# Side-chain changes in a minibinder against the molybdopterin synthase catalytic subunit

The target was the molybdopterin synthase catalytic subunit from Pseudomonadota.

Target sequence: MNAPAASQRTDIRVQQADFDLSQELAALRAGDGRVGAVVSFVGTVRDLNEGAQVTEMELEHYPGMTEKALEDIVAQARARWPLYGVLVIHRVGPLQPLDQIVLVACSSAHRGEAFAACEFIMDYLKTDAPFWKKEQTPNGARWVDARSSDDSAKQKWANS

Starting binder sequence: MTLKEIFKKYEELGEDDPFLDEMLELYKKGRKKAKKKGISEEQIEKEEKKGEKVVKKYLKENQ

Predicted structure:
């Protein structure tokens, strides 16, 4: 007798609120006996002083557009690897040094798929999802691209 | 074509497409919010290119 096909879990959130890594990872695999690996990446606010005093940063997204871009990125990962759960949480709003910014987590049968998918999603998130960052500089605050728009991070995935 | 151009054509044609209706609403709300935050037109347009990719993919796959 075959068990019913287990559902795939995709949870994509863009939010101001922080997240609890342990709680989110537990939810990602809850009740799913197929899962043999969970890989996660957490991006945080670095405490760097690069010639400017950075005491707070603020992130903003393009509402709706950002979420749709993330959905597309996750769909691309699922076309490449057999994943069970995928979680993407990205924070916006004011953030302090050391704060969590982003969580990407993938569950799969074996670690290879989860590692690859997690890295793939992060590489594409940095280039394909619209985010802005407000940086404080000696010349005042200004909005800039949140990450490099360089496509080089995606090049390792473009072997077709 | 830019998102602005795509949505302008869509509005002029008067067609009903629930996905494009949703994306147009999000486009308008997102620009309004970004301008309120003081994000420059240049930076808004730069990030809209990422949204163009999503909309263009939809159009290719569904029209």

All structures and binding outcomes described here were computed, and none was measured.

## Ile39Tyr/Lys46Gln/Glu47Met

In the starting binder, which served as the first working design, loop residue Ile39 lay against target Trp132 and Trp143. In helix 3, Lys46 formed a salt bridge with target Asp145, while Glu47 sat near that same acid, touching target Pro130 and Trp132 and hydrogen bonding to the Phe131 backbone.

The predicted effect was neutral, and the changes were not kept. Tyr39 retained only Trp143, Met47 retained only Trp132, and Gln46 made little contact. Relief of the repulsion at position 47 may have offset the lost interactions.

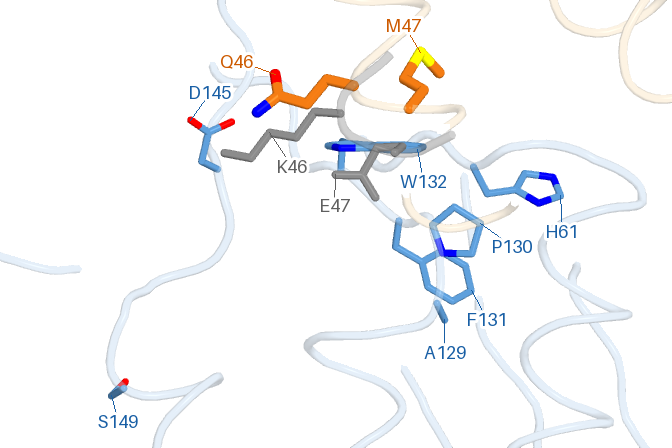
Glu47Met and Lys46Gln, with old side chains in gray and new ones in orange, near target Pro130, Trp132 and Asp145 in blue. Throughout, dashed lines are the polar contacts of just the one model drawn; the text counts only contacts that most of the models share.

## Leu3Met

Leu3, in binder helix 1, touched target Met65. Predicted binding was about the same with methionine, so leucine stayed. The new side chain also reached Met65, suggesting that either large hydrophobic residue could serve here.

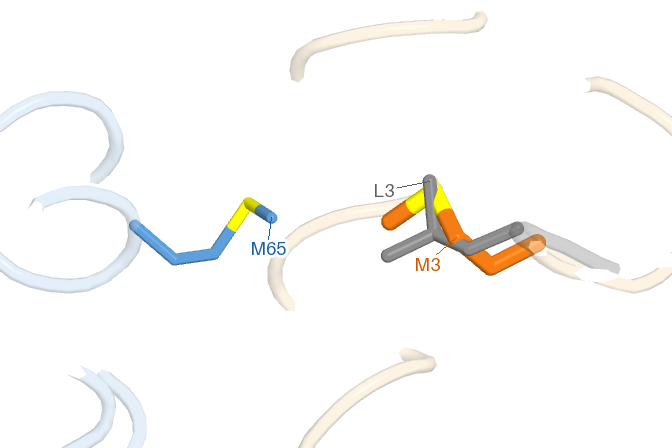
Leu3Met beside target Met65.

## Glu22Gln

Glu22, in binder helix 2, formed a salt bridge with target Lys68. The glutamine mutant was a poorer predicted binder and could not be placed reliably on the target. Because glutamine keeps the size of glutamate without its charge, the lost attraction was the likely cause.

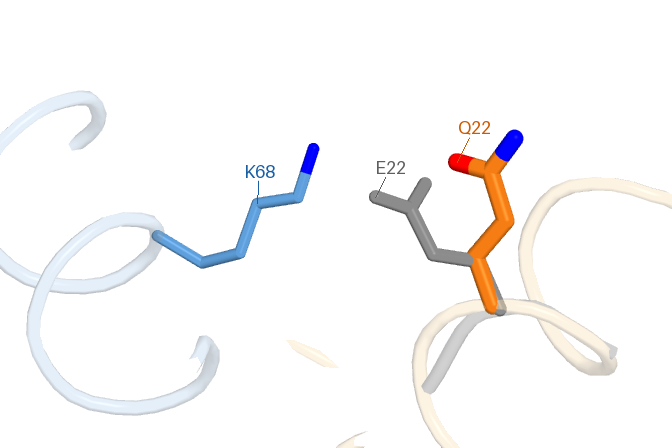
Glu22Gln, overlaid on the working design's pose, beside target Lys68.

## Phe7Trp

Phe7, in binder helix 1, had no consistent contact with the target. Enlarging it to tryptophan had a negative predicted effect and left the binding mode uncertain. Interface contacts did not explain this, although the larger ring may have disturbed the binder's own packing.

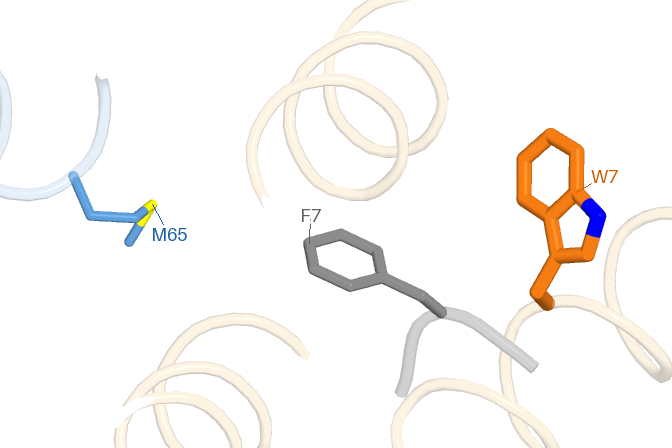
Phe7Trp shown with target Met65.

## Gly30Gln/Ile39Ser/Glu47Leu

Gly30, in binder helix 2, grazed target Tyr62 and Pro63. Ile39 rested against target Trp132 and Trp143, and Glu47 against Pro130, Phe131 and Trp132. This mutant was a poorer predicted binder, with no dependable placement. Serine may have covered the tryptophans poorly, but the other changes could equally have been responsible.

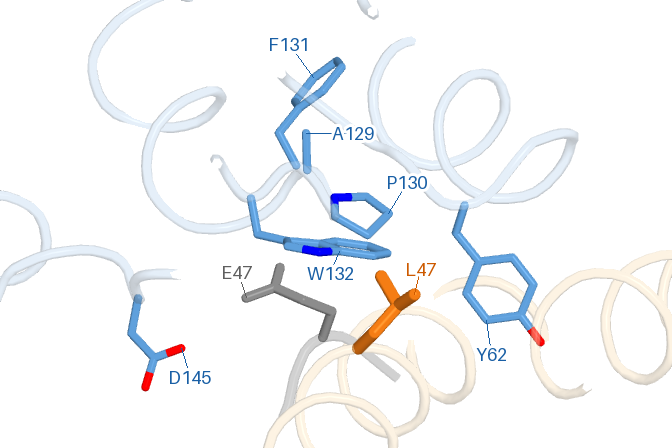
Glu47Leu near target Pro130, Phe131 and Trp132.

## Lys50Val

Lys50, in binder helix 3, ran along target residues Thr127 to Pro130, hydrogen bonding to the Ala129 backbone and pairing with Asp145. Valine left predicted binding essentially unchanged and was not adopted. It touched target Ala69 and Pro130, while binder Gln43 lost hydrogen bonds and Lys53 lost its salt bridge to target Asp128. Nonpolar packing may have compensated for these polar losses.

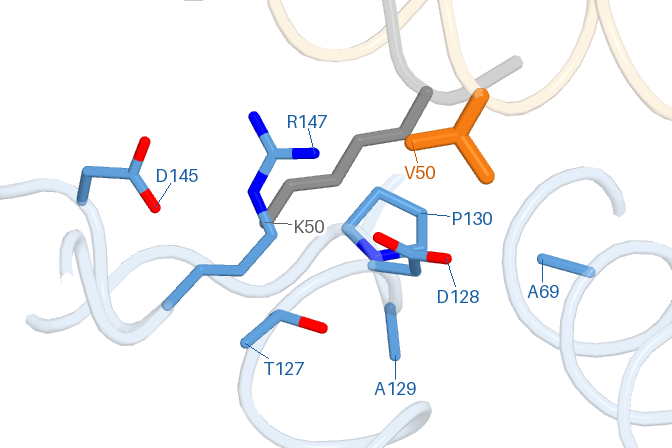
Lys50Val among target Ala69, Asp128, Pro130 and Asp145.

## Glu22Tyr/Ile39Val/Lys50Met

Binder Glu22 paired with target Lys68, Ile39 met target Trp132 and Trp143, and Lys50 followed the target segment ending at Pro130. The predicted effect of replacing them was negative, and no reliable complex emerged. Losing the charge at position 22 was a plausible contributor, given the result for Glu22Gln.

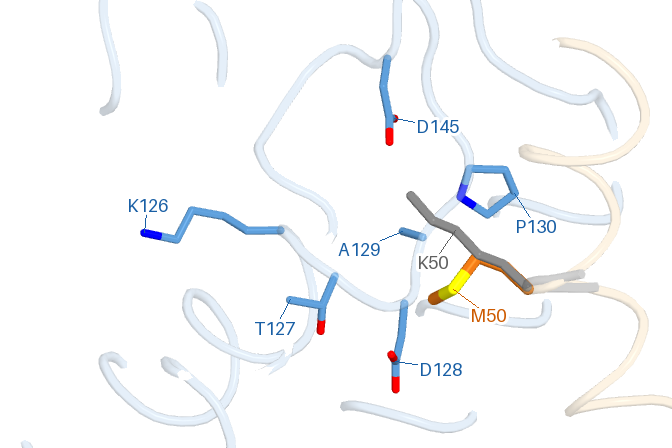
Lys50Met, overlaid on the working design's pose, near target Thr127, Pro130 and Asp145.

## Glu22Tyr/Ile39Met/Lys50Tyr

The same binder positions, facing target Lys68, the tryptophan pair and the Pro130 segment, were changed again, now with methionine at 39 and tyrosine at 50. The result was a poorer predicted binder of uncertain orientation. The shared Glu22Tyr again cast suspicion on the missing salt bridge, without isolating it.

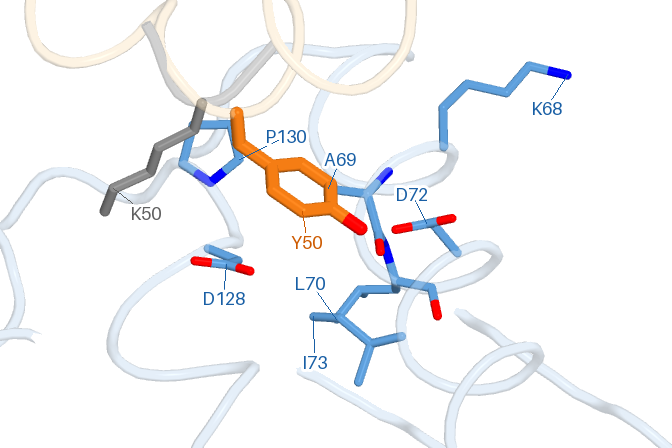
Lys50Tyr, overlaid on the working design's pose, near target Ala69, Asp72 and Pro130.

## Lys46Glu

This change reversed the charge of Lys46, the helix 3 residue paired with target Asp145. The mutant was a better predicted binder and became the working design.

Glu46 only grazed Asp145, and binder Lys50 also lost its salt bridge to that residue. Binder Gln43 shifted from target Val144 and Asp145 to Trp143, gaining packing and a hydrogen bond to its backbone. That rearrangement may have helped, although the contacts did not clearly explain the gain. Salt bridges to Asp145 appeared dispensable.

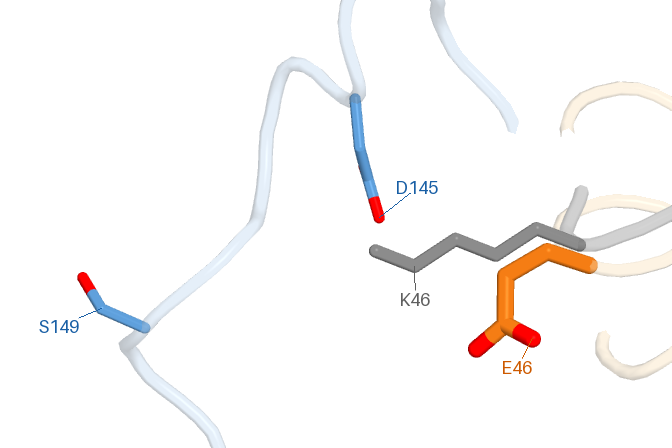
Lys46Glu near target Asp145 and Ser149.

## Lys33Met/Ala34Leu/Ile39Val

In binder helix 2, Lys33 touched target Pro63 and Ala34 lightly met target Trp132, while Ile39 covered Trp132 and Trp143 from the loop. The predicted effect was strongly negative, with no trustworthy arrangement of the complex. Leucine may have crowded Trp132, or valine may have covered the rings less fully.

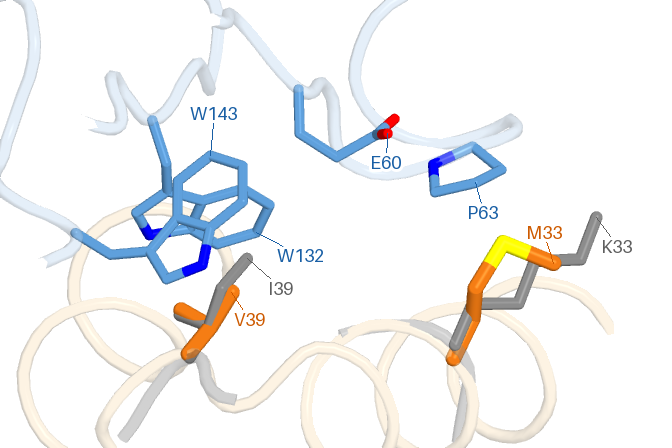
Lys33Met and Ile39Val, overlaid on the working design's pose, near target Pro63, Trp132 and Trp143.

## Leu3Ala

This change shortened binder Leu3, which still touched target Met65. The mutant was a far poorer predicted binder and had no well-defined position on the target. Since methionine had been tolerated, hydrophobic bulk seemed important here, either for reaching Met65 or for holding the binder's helices together.

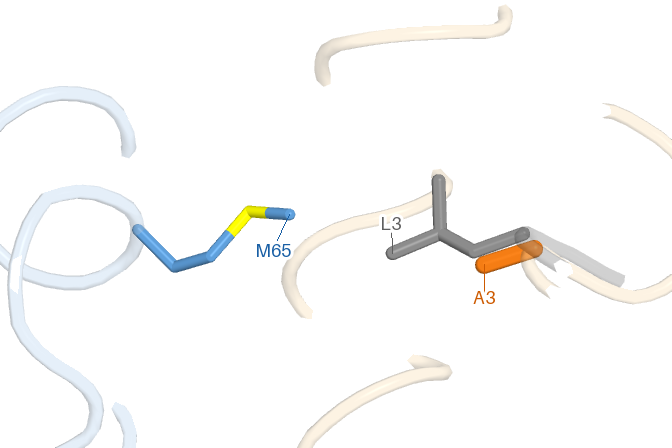
Leu3Ala beside target Met65.

## Leu26Trp/Glu47Val/Glu48Ile

Leu26, in binder helix 2, contacted target Gly64 and Lys68. In helix 3, Glu47 lay against target Pro130 and Trp132, and Glu48 hydrogen bonded to target Tyr62. Together the changes had a large negative predicted effect, leaving the new contacts uncertain. Tryptophan may have been too bulky beside Gly64, and an isoleucine side chain could not supply the hydrogen bond.

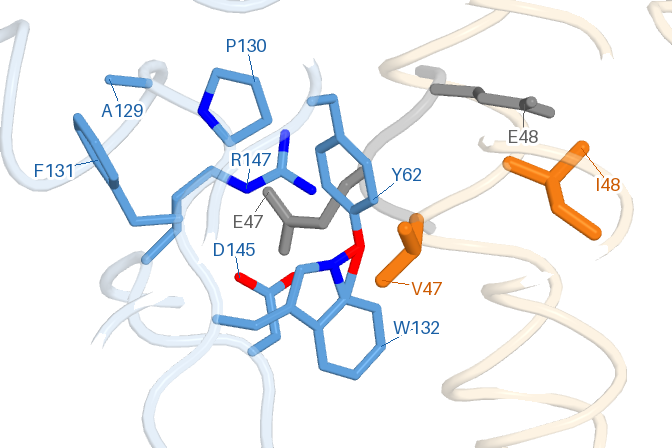
Glu47Val and Glu48Ile near target Tyr62, Pro130 and Trp132.

## Glu47Gln/Glu48Asp/Gly51Ile

All three changes lay in binder helix 3. Glu47 touched target Pro130 and Trp132 near the like charge of Asp145, Glu48 bonded to target Tyr62, and Gly51 scarcely reached target Met65. The mutant was a far better predicted binder and became the working design, retaining Lys46Glu.

Gln47 kept its packing and hydrogen bonded to the target Phe131 backbone, Asp48 preserved the Tyr62 bond, and Ile51 settled against Met65 and Pro130. Binder Leu26 and Tyr27 gained contact with Met65, and binder Arg31 with Tyr62, whereas Leu3 left Met65 and Tyr27 lost its backbone bond to Tyr62. Filling a hydrophobic gap and removing a repulsion probably helped, but no single change could be credited.

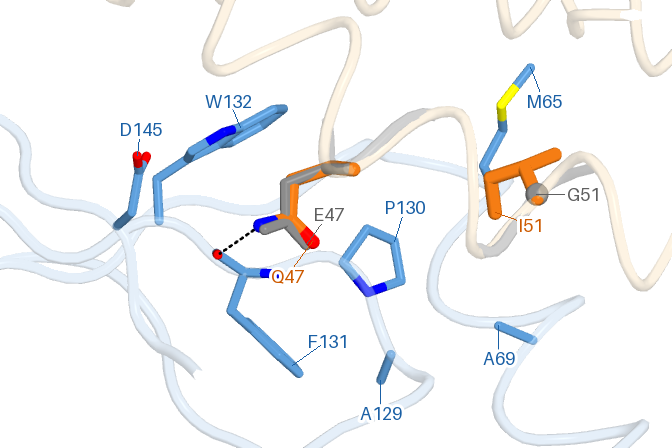
Glu47Gln and Gly51Ile among target Met65, Pro130, Phe131 and Trp132.

## Met23Arg/Leu26Lys/Glu46Asp

In binder helix 2, Met23 lay against target Met65 and Lys68, and Leu26 against target Gly64 and Met65. Glu46 had no persistent target contact. The predicted effect was strongly negative, and the mutant could not be positioned with confidence. Positive charges probably suited neither the nonpolar surface of Met65 nor the neighboring Lys68.

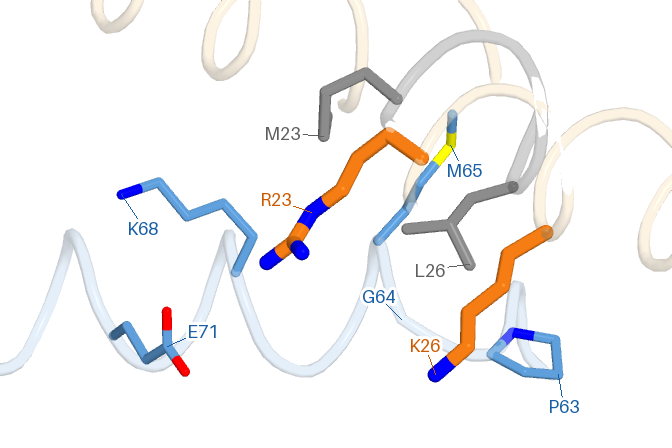
Met23Arg and Leu26Lys near target Gly64, Met65 and Lys68.

## Glu22Gln/Met23Glu/Tyr27Ser

Along binder helix 2, Glu22 paired with target Lys68, while Met23 and Tyr27 covered target Met65. Replacing them gave a much poorer predicted binder with no settled binding mode. Glu22Gln had already been unfavorable alone, and stripping hydrophobic cover from Met65 may have added to the cost.

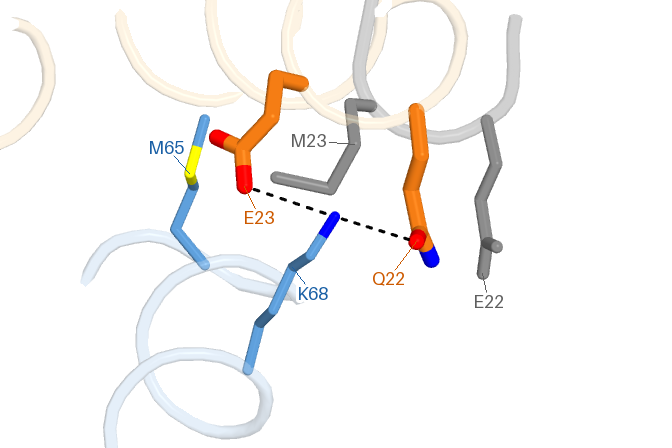
Glu22Gln and Met23Glu beside target Met65 and Lys68.

## Glu46Tyr/Gln47His/Val54Glu

In binder helix 3, Glu46 lacked a steady partner, Gln47 met target Pro130, Phe131 and Trp132, and Val54 touched target Asp72. The mutant was a far poorer predicted binder.

Tyr46 nevertheless reached target Asp145 and hydrogen bonded to Arg147, while His47 added contacts with target Tyr62 and Asp145 and a hydrogen bond to Trp132. Glu54, however, placed a negative charge beside Asp72, and binder Tyr27, Gln43 and Lys50 each lost some packing. The repulsion and these losses may have outweighed the added contacts.

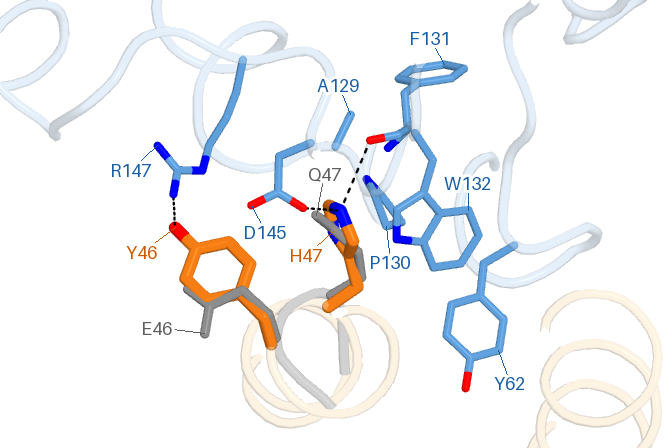
Glu46Tyr and Gln47His near target Trp132, Asp145 and Arg147.

## Glu22Ile/Gly30Pro/Ile44Ala

Binder Glu22 paired with target Lys68, Gly30 brushed target Tyr62, and Ile44, in helix 3, lightly touched Tyr62 and Trp132. The predicted effect was negative and large, and the geometry of the complex was unresolved. Besides the lost charge pair, proline may have distorted helix 2, and alanine may have loosened the binder's core.

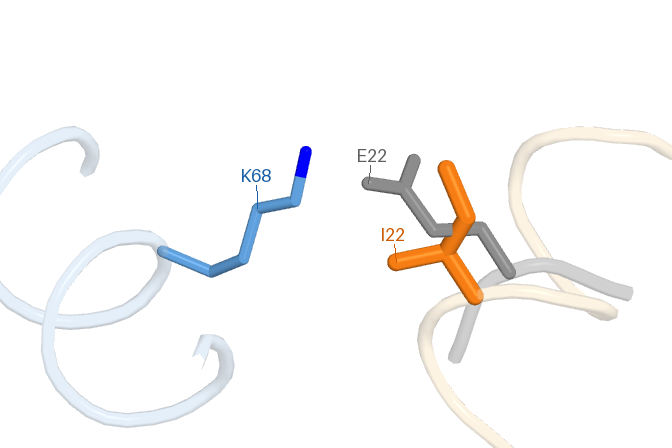
Glu22Ile, overlaid on the working design's pose, beside target Lys68.

## Lys46Glu/Glu47Gln/Glu48Asp/Gly51Ile: the final design

The best design overall carried these four changes. It was a far better predicted binder than the starting sequence, and its interface was modelled with confidence.

Final binder sequence: MTLKEIFKKYEELGEDDPFLDEMLELYKKGRKKAKKKGISEEQIEEQDKKIEKVVKKYLKENQ

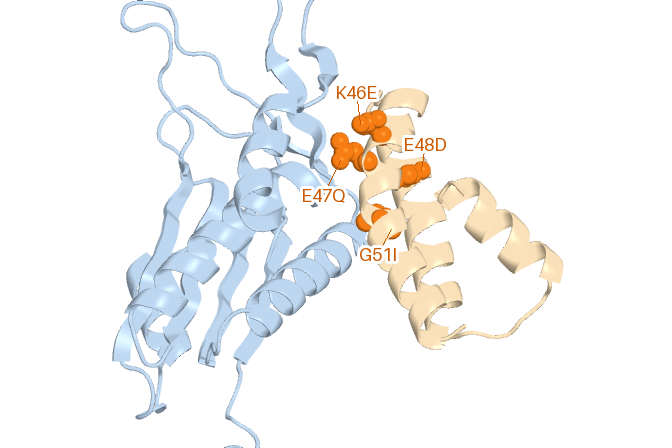
The final complex, with the target in pale blue, the binder in pale orange and the side chains that differ from the start as orange spheres.

The predictions favored hydrophobic cover over two target patches. Binder Met23, Leu26, Tyr27 and Ile51 surrounded target Met65, with Ile51 also reaching Pro130, while binder Ala34 and Ile39 met the patch formed by target Trp132 and Trp143. Polar partners lay alongside: neutral amides at binder positions 43 and 47 bonded to the target's strands, and an acid at 48 bonded to target Tyr62.

Complementary charges completed the modelled interface. The best supported was an acid at position 22 facing target Lys68. Binder Lys33 and Lys37 paired with target Glu60, Lys37 also with Glu58, Lys53 with Asp128 and Lys57 with Asp72, although none of these lysines was tested alone. Position 50 accepted lysine or valine, and position 46 favored glutamate over lysine despite the lost salt bridge.

Single changes argued against neutralizing position 22, shrinking Leu3 or enlarging Phe7. Combined changes argued, less directly, against charged or small polar residues around target Met65, an acid at 54 facing target Asp72, and proline within binder helix 2.